The target was the reverse transcriptase zinc-binding domain-containing protein from Brassica, possibly a single domain of it.

Target sequence: MLLNRSPTRDRLLSWGLQTDPLCLLCNRENESRNHLFFSCTYSASVWNHFSIGLGINSPSASWDDVAHSLLSQSGSRHRNYLSIVTWQATIYDLWWERNDRLHRGNHRSPDLTIKKISSTIKNRISALTPENNPLASELIQLWFSLFPA

Starting minibinder sequence: SEEEEELEEFFDEEADEIKEAFEEILDLILVRGDNDDDDEEAKDSEIKELLLKKFEEFNEFFEEYEKR

A model of the two together, with the target as the first chain:
């Protein structure tokens, strides 16, 4: 399978989409990047859990503000690393949940999604450094101090 | 329908790209930061550049998607 992807707009237009414009996570507003990943009540519930624990300077006003906050973070380097990877994992699981609802009819609660993201972060840090990696160990310890089980 | 299956694959391919971005960023954090203090500023700059690149790619996807 070639990695050459058609432009997104051309593929969407060629499909002649019969799509409900409402956000599949909250079913209250039209889907948009800012809504899906920031202002949606489902997505906000998920991200607020992590951003509060990580001490990310919320309140952000938009998706773009979250991204700028991550790019300009000050303070602990370890906390900044966790903030970046947690944000990426959150984007992934929100997009995955949205697709799962659209195509497969499955639904997960925000609490279950939070648990999945937490497990993904912990498992990936542990799996990528199976040997004596001080940074991985410090990141895991910091994670448990910020999100006590 | 065949069109619905292509749409599912299209959206799942974007999910794969987001997952790959997560893994690339994490690899950069863990592998290059393995106790090498001399390169900490270079490492942080590389992470920021990669994050910005992935953020812009994702934004480009949504700008086209929202105009459909």
């Amino acid at each position: 399978m070639l990695l050459n992807r058609s432009p997104t707009r051309d593929r969407l237009l060629s499909w002649g989409l019969q799509t409900d414009p409402l956000c599949l996570l909250c079913n209250r507003e039209n889907e948009s990047r800012n809504h899906l990943f920031f202002s949606c009540t489902y997505s906000a519930s998920v991200w607020n859990h992590f951003s509060i624990g990580l001490g990310i300077n919320s309140p952000s006003a938009s998706w773009d503000d979250v991204a700028h906050s991550l790019l300009s973070q000050s303070g602990s380097r370890h906390r900044n690393y966790l903030s970046i990877v947690t944000w990426q994992a959150t984007i992934y699981d929100l997009w995955w949940e949205r697709n799962d609802r659209l195509h497969r009819g499955n639904h997960r609660s925000p609490d279950l999604t939070i648990k999945k993201i937490s497990s993904t972060i912990k498992n990936r840090i542990s799996a990528l450094t199976p040997e004596n990696n001080p940074l991985a160990s410090e990141l895991i310890q910091l994670w448990f101090s910020l999100f006590p089980a | 329908s065949e069109e619905e299956e292509e749409l599912e694959e299209f959206f799942d391919e974007e999910a794969d790209e987001i997952k790959e971005a997560f893994e690339e960023i994490l690899d950069l954090i863990l592998v290059r930061g393995d106790n090498d203090d001399d390169d900490e500023e270079a490492k942080d700059s590389e992470i920021k550049e990669l994050l910005l690149k992935k953020f812009e790619e994702f934004n480009e996807f949504f700008e086209e998607y929202e105009k459909r």

All structures and effects on binding described here were computed by structure prediction and should be read as plausible estimates, not measurements.

The first variant changed the binder's second helix, Y to W at position 65 and E to I at position 66, and per the model it probably impaired recognition severely. Y65 had hydrogen-bonded to target E31 and R98, and E66 to the backbone of target R33. The replacements made only packing contacts, so the lost hydrogen bonds may explain the decline.

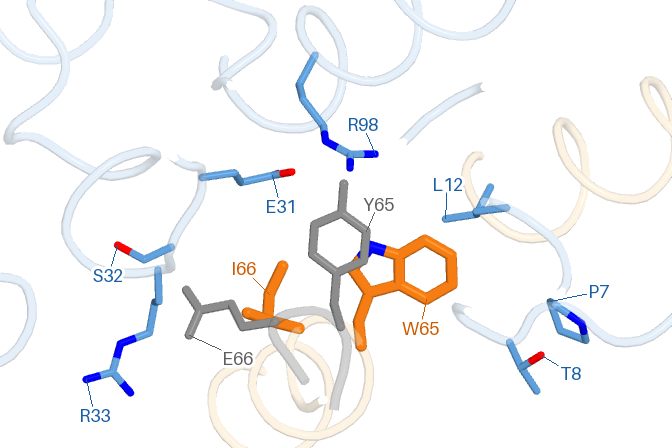
Y to W at position 65 and E to I at position 66 near target E31, R33 and R98, with old side chains gray, new ones orange and target residues blue. The close-ups each come from a single predicted structure, whose polar contacts are dashed; the text follows the consensus of the predictions, so the two can differ.

Next came E to F at position 13 with R to E at position 68. The predicted verdict was a large loss relative to the template, the best design so far and still the starting sequence. In the first helix, F13 lay against target R5 but could not retain the salt bridge. Near the C-terminus, E68 gave up the contact with target L17.

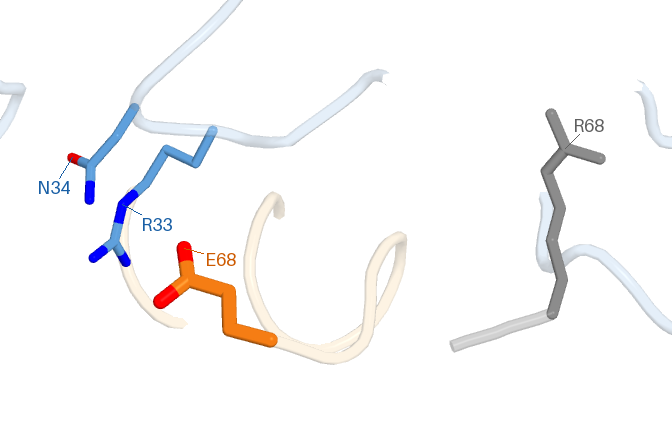
R to E at position 68 near target R33 and N34, with the old binder laid onto the new pose.

With E to D at positions 3 and 8, the binder was expected to bind much less tightly. Position 3 only grazed the target in either form. The shorter D8 hydrogen-bonded to target H103 but lost the salt bridge to R104, suggesting that reach mattered. Nearby, binder F11 lost its hold on target W95 and R98.

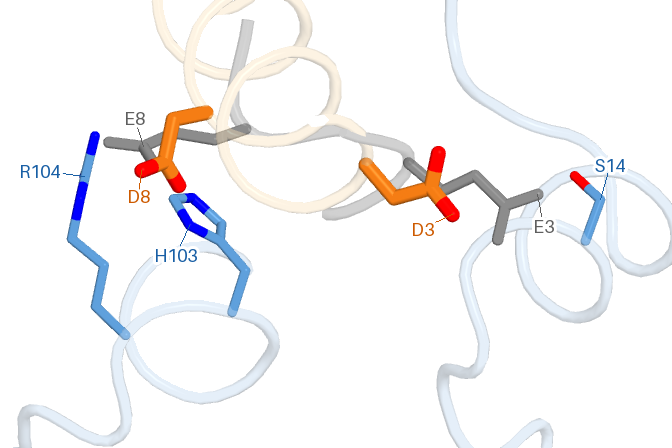
E to D at positions 3 and 8 near target S14, H103 and R104, with the old binder laid onto the new pose.

Per the model, A to G at position 15 with N to D at position 35 probably left recognition intact. A15 had only brushed target Y92, W95 and N99, and loop position 35 made no stable contact, so there was apparently little to lose. Neither substitution was kept.

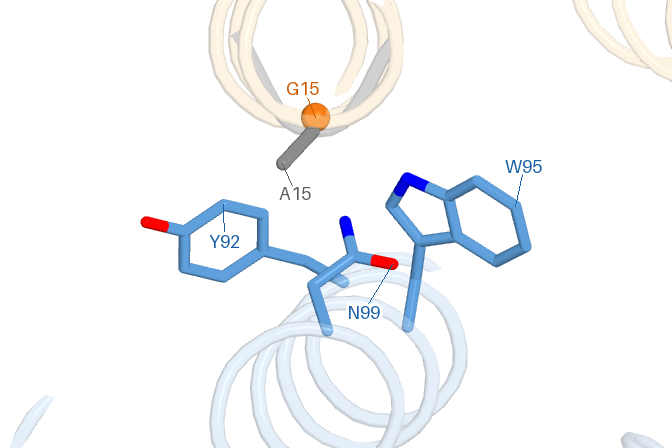
A to G at position 15 beside target Y92, W95 and N99.

E to Y at position 8 was evaluated with K to Y at position 67. The predicted verdict was a large loss, and the binder could not be placed reliably. K67 had hardly met the target, whereas E8 had paired with target R104. Removing that charge was a plausible cause, although no new contacts could be read.

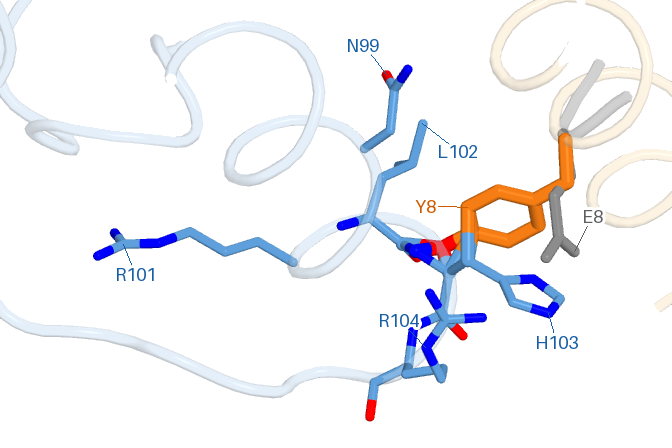
E to Y at position 8 near target H103 and R104.

With F to L at position 10 and R to L at position 68, the binder was expected to bind about as tightly. Position 10 released target L12, while position 68 moved from target L17 to L12, possibly in compensation. The template was unchanged.

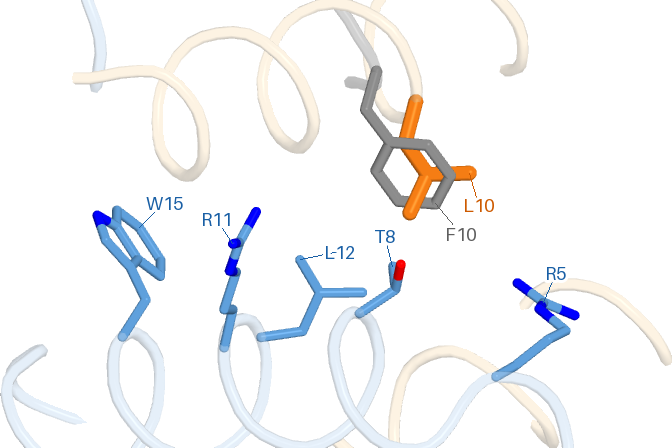
F to L at position 10 near target R11, L12 and W15.

Per the model, F to E at position 11 with E to I at position 14 probably enhanced recognition. F11 had rested against target W95, R98, N99 and L102. E11 retained the W95 contact and the backbone hydrogen bonds to W95 and N99, and added a salt bridge to R98 and a hydrogen bond to H103. I14 offered target W95 a nonpolar neighbor in place of an acid. Each side chain seemed better matched to its surroundings, and this variant became the template.

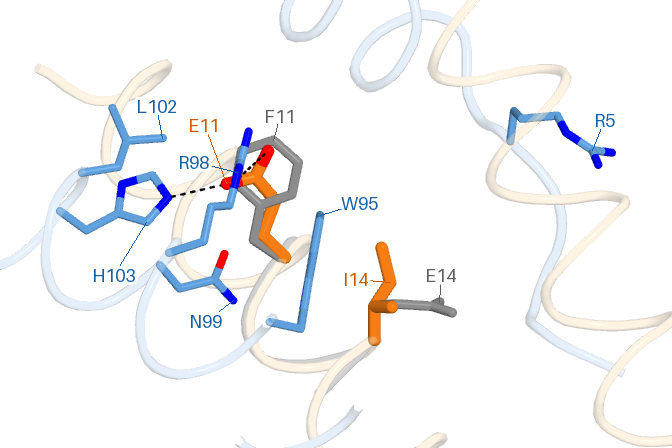
F to E at position 11 and E to I at position 14 beside target W95, R98 and H103.

The following variant carried K to P at position 19 and F to P at position 62. The predicted verdict was a large loss, with no dependable placement of the binder. K19 had contacted target Y92, and F62 had nestled among target R33, F37, W63 and W95. Proline lacks a backbone amide hydrogen and may also have disrupted both helices.

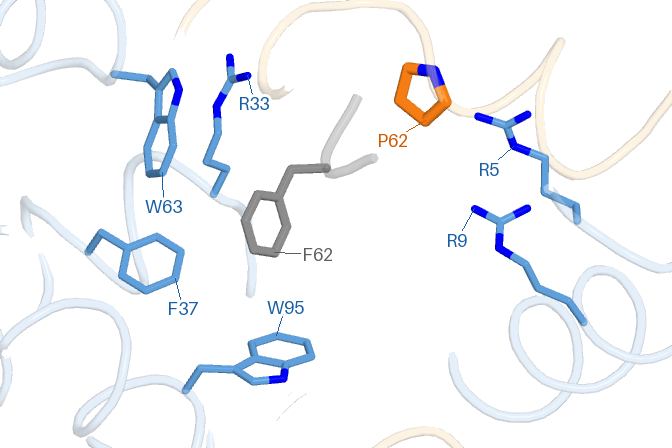
F to P at position 62 near target R33, F37, W63 and W95, with the variant laid onto the earlier design's pose.

With F to Q at position 10 and K to V at position 48, the binder was expected to bind less tightly. Position 10 moved from target R9 to W15, and V48 met target L71 more closely than the lysine had. These contacts did not explain the decline, although valine's low helix propensity might have contributed.

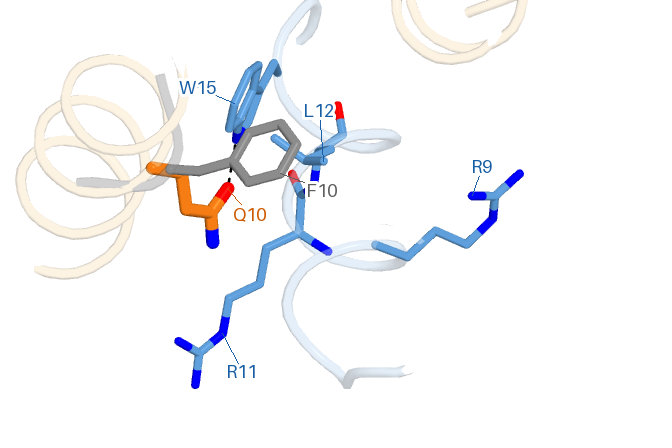
F to Q at position 10 near target R9 and W15.

Per the model, E to R at position 3 with I to L at position 18 probably improved recognition. R3 only grazed target W15, and L18 kept the isoleucine's partners, target I91, Y92 and W95. The pose shifted and binder D12 lost its polar contacts. The contacts gave no clear explanation, but leucine may have fitted this hydrophobic patch better. Both substitutions were carried forward.

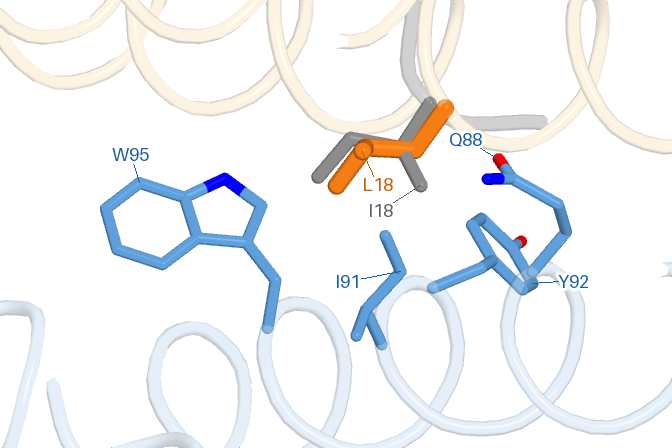
I to L at position 18 against target I91, Y92 and W95.

E to Q at position 40 was combined with F to R at position 58, and the predicted verdict was a loss. Q40 largely withdrew from target R77. F58 had lain against target W63 and I91; R58 kept W63 and hydrogen-bonded to Q88 but left I91, and the pose shifted. A charge was probably ill suited to this nonpolar site.

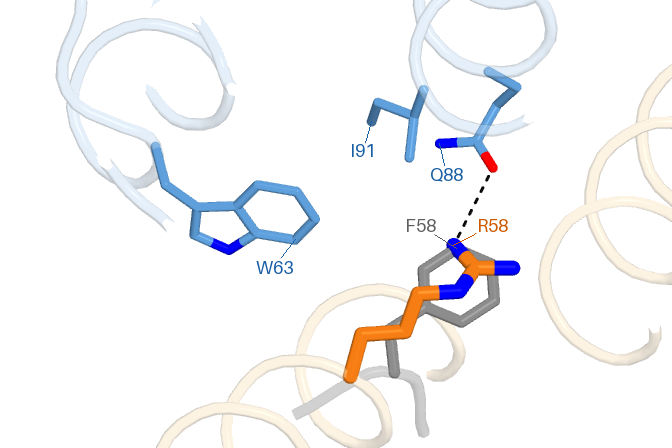
F to R at position 58 near target W63, Q88 and I91.

With E to D at position 63 and Y to W at position 65, the binder was expected to bind more tightly. D63 turned a marginal contact with target R33 into a salt bridge, and binder F62 and E66 gained hydrogen bonds to the same residue. W65 spanned target E31, W95 and R98, where tyrosine had reached only W95. This became the template. W65 had also appeared in the first variant, so its effect presumably depended on context, including the retention of E66.

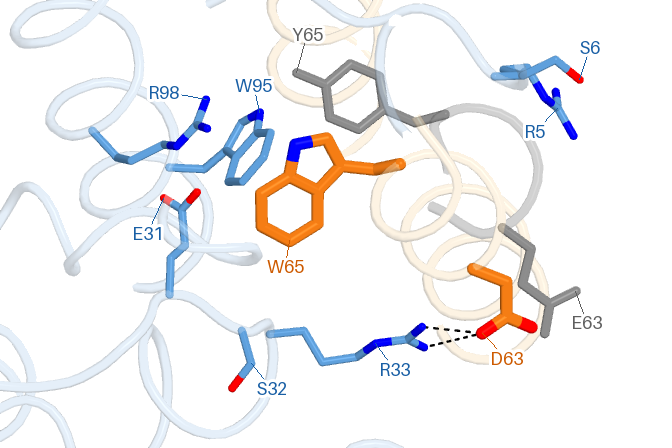
E to D at position 63 and Y to W at position 65 near target E31, R33, W95 and R98.

Per the model, D to T at position 39 with E to D at position 40 probably left recognition unchanged. Position 39 stayed clear of the target. D40 gained a salt bridge to target R77, which perhaps added little because binder D44 already paired with that arginine. Neither substitution was retained.

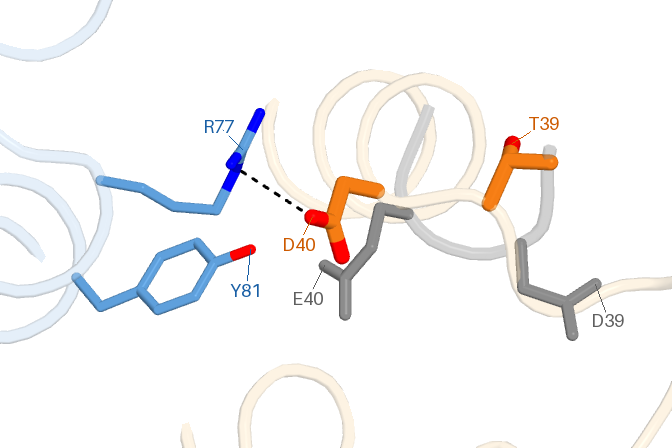
D to T at position 39 and E to D at position 40, with target R77 and Y81.

For L to H at position 26 with F to L at position 55, the predicted verdict was a large loss. The more polar H26 remained against target R124 but lost V85. The smaller L55 kept target W63, A67 and W87 but lost V66. Both substitutions thinned the hydrophobic contact, and either could have been responsible.

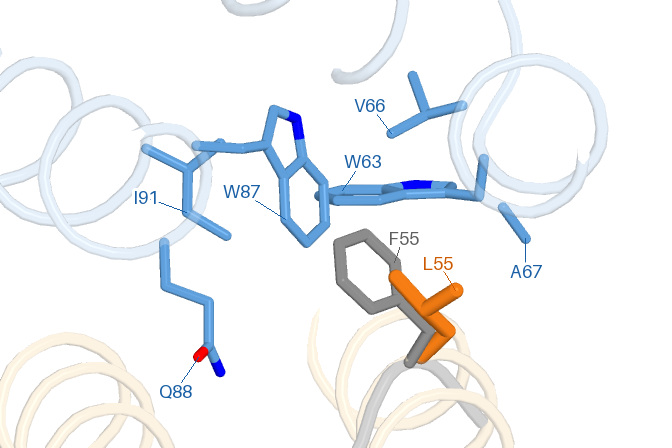
F to L at position 55 among target W63, V66, A67 and W87.

With E to D at position 64 and W to L at position 65, the binder was expected to bind less tightly. D64 acquired a salt bridge to target R9, but L65 reached only target W95, losing E31 and R98, and binder F62 lost its backbone bond to target R33. The new ion pair apparently could not replace the broad indole surface.

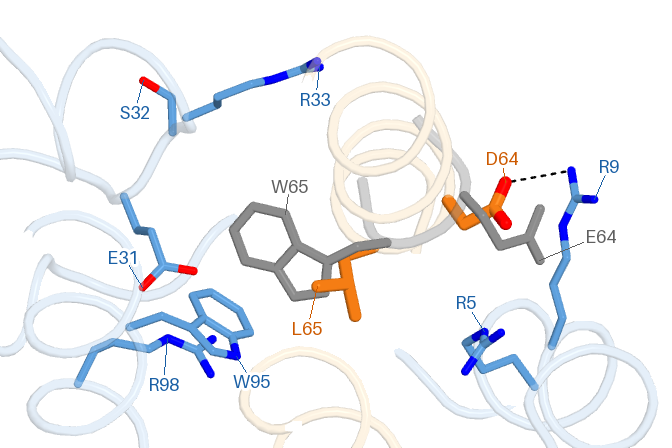
E to D at position 64 and W to L at position 65 near target R9, E31, W95 and R98.

Per the model, I to M at position 14 with L to Y at position 18 probably impaired recognition severely. M14 still met target W95, and Y18 still met target I91, Y92 and W95. Contacts weakened farther away, at binder F55 and F62, which hinted that the bulkier tyrosine disturbed the fit.

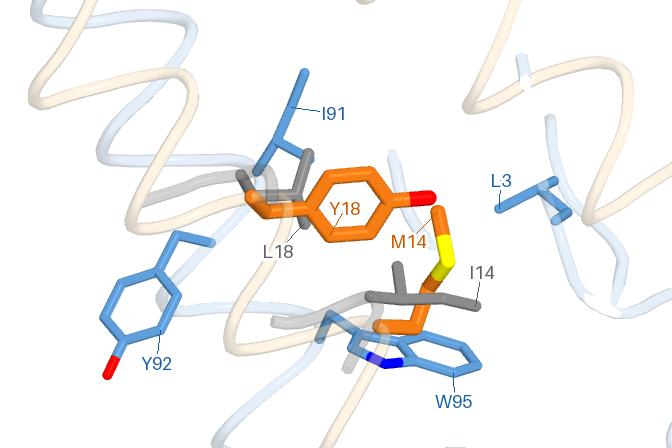
I to M at position 14 and L to Y at position 18 against target I91, Y92 and W95.

F to M at position 55 was paired with R to E at position 68, and the predicted verdict was a loss. Position 68 had little target contact in either form. M55 kept target W63 and A67 but lost V66 and W87. As with leucine, a nonaromatic side chain seemed to fill this site incompletely.

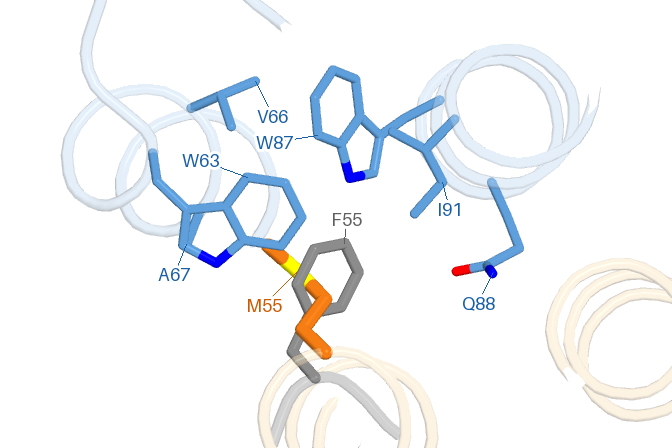
F to M at position 55 among target W63, V66, A67 and W87.

With D to Q at position 12 and I to M at position 14, the binder was expected to bind about as tightly, and the template stood. Q12 lacked the salt bridge to target R104, which thus appeared dispensable, while M14 preserved the contact with target W95. This tolerance of methionine pointed to Y18 as the likelier cause of the earlier decline.

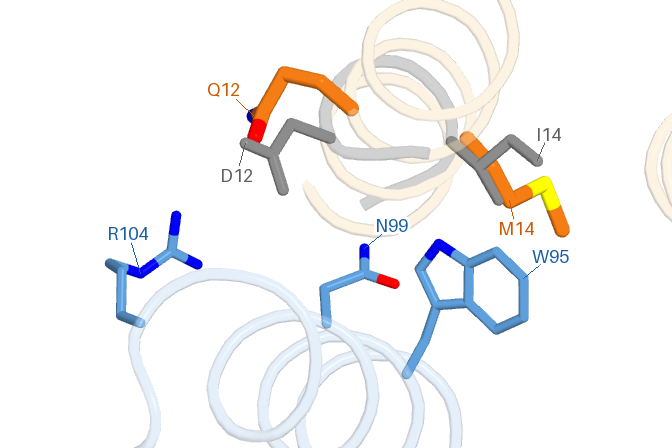
D to Q at position 12 and I to M at position 14 near target W95, N99 and R104.

Per the model, I to D at position 14 with R to I at position 32 probably impaired recognition severely. Loop residue R32 had only skimmed target N132, and I32 made no lasting contact. D14 lost target W95, as did binder E11, and binder L18 lost target I91. A short, charged side chain presumably could not cover the tryptophan ring.

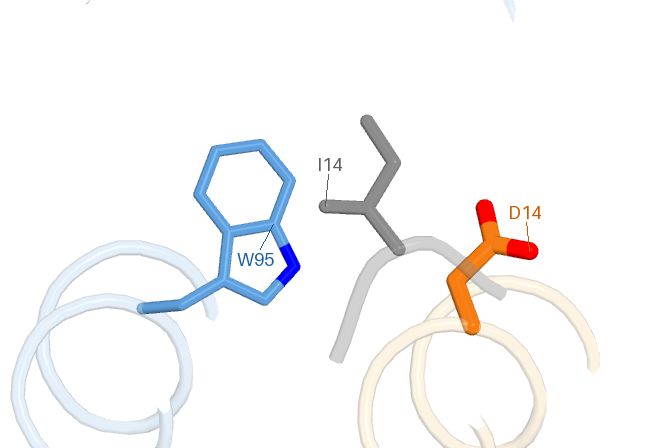
I to D at position 14 beside target W95.

The best design overall was the variant that introduced D63 and W65, which also carried R3, E11, I14 and L18. Its interface was predicted with confidence, and it was computed to be far better than the starting design.

Final sequence: SEREEELEEFEDEIADELKEAFEEILDLILVRGDNDDDDEEAKDSEIKELLLKKFEEFNEFFDEWEKR

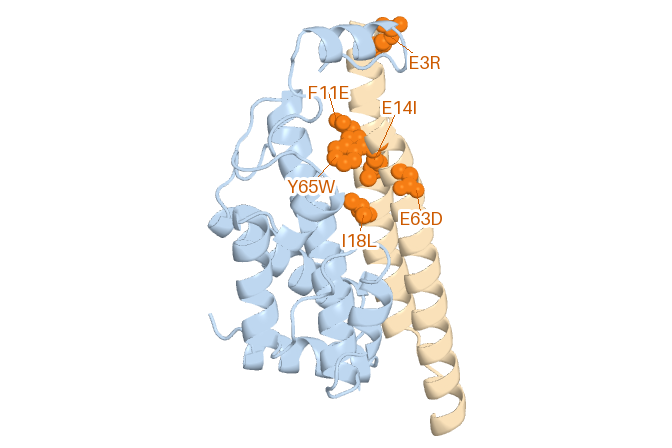
The whole final complex, with the target pale blue, the binder pale orange and side chains that differ from the start as orange spheres.

For this target, the predictions favored two helices with a hydrophobic center. The preferred binder residues were I or M at position 14 against target W95, L18 against target I91 and Y92, L26 against target V85, and aromatic side chains at positions 55, 58, 62 and 65 along target W87, W63, F37 and W95. Binder F22 and L51 also made broad nonpolar contacts but were never varied. Around this center, the predictions favored acids facing target arginines: E8 with R104, E11 with R98, and D63 and E66 with R33. Extra salt bridges from positions 40 and 64 brought no evident benefit.

Because substitutions came in pairs, individual effects remained inferences. With that caveat, the predictions disfavored proline within the helices, D14, Y18, H26, R58, smaller or nonaromatic side chains at positions 55 and 65, and replacement of E8 or E66.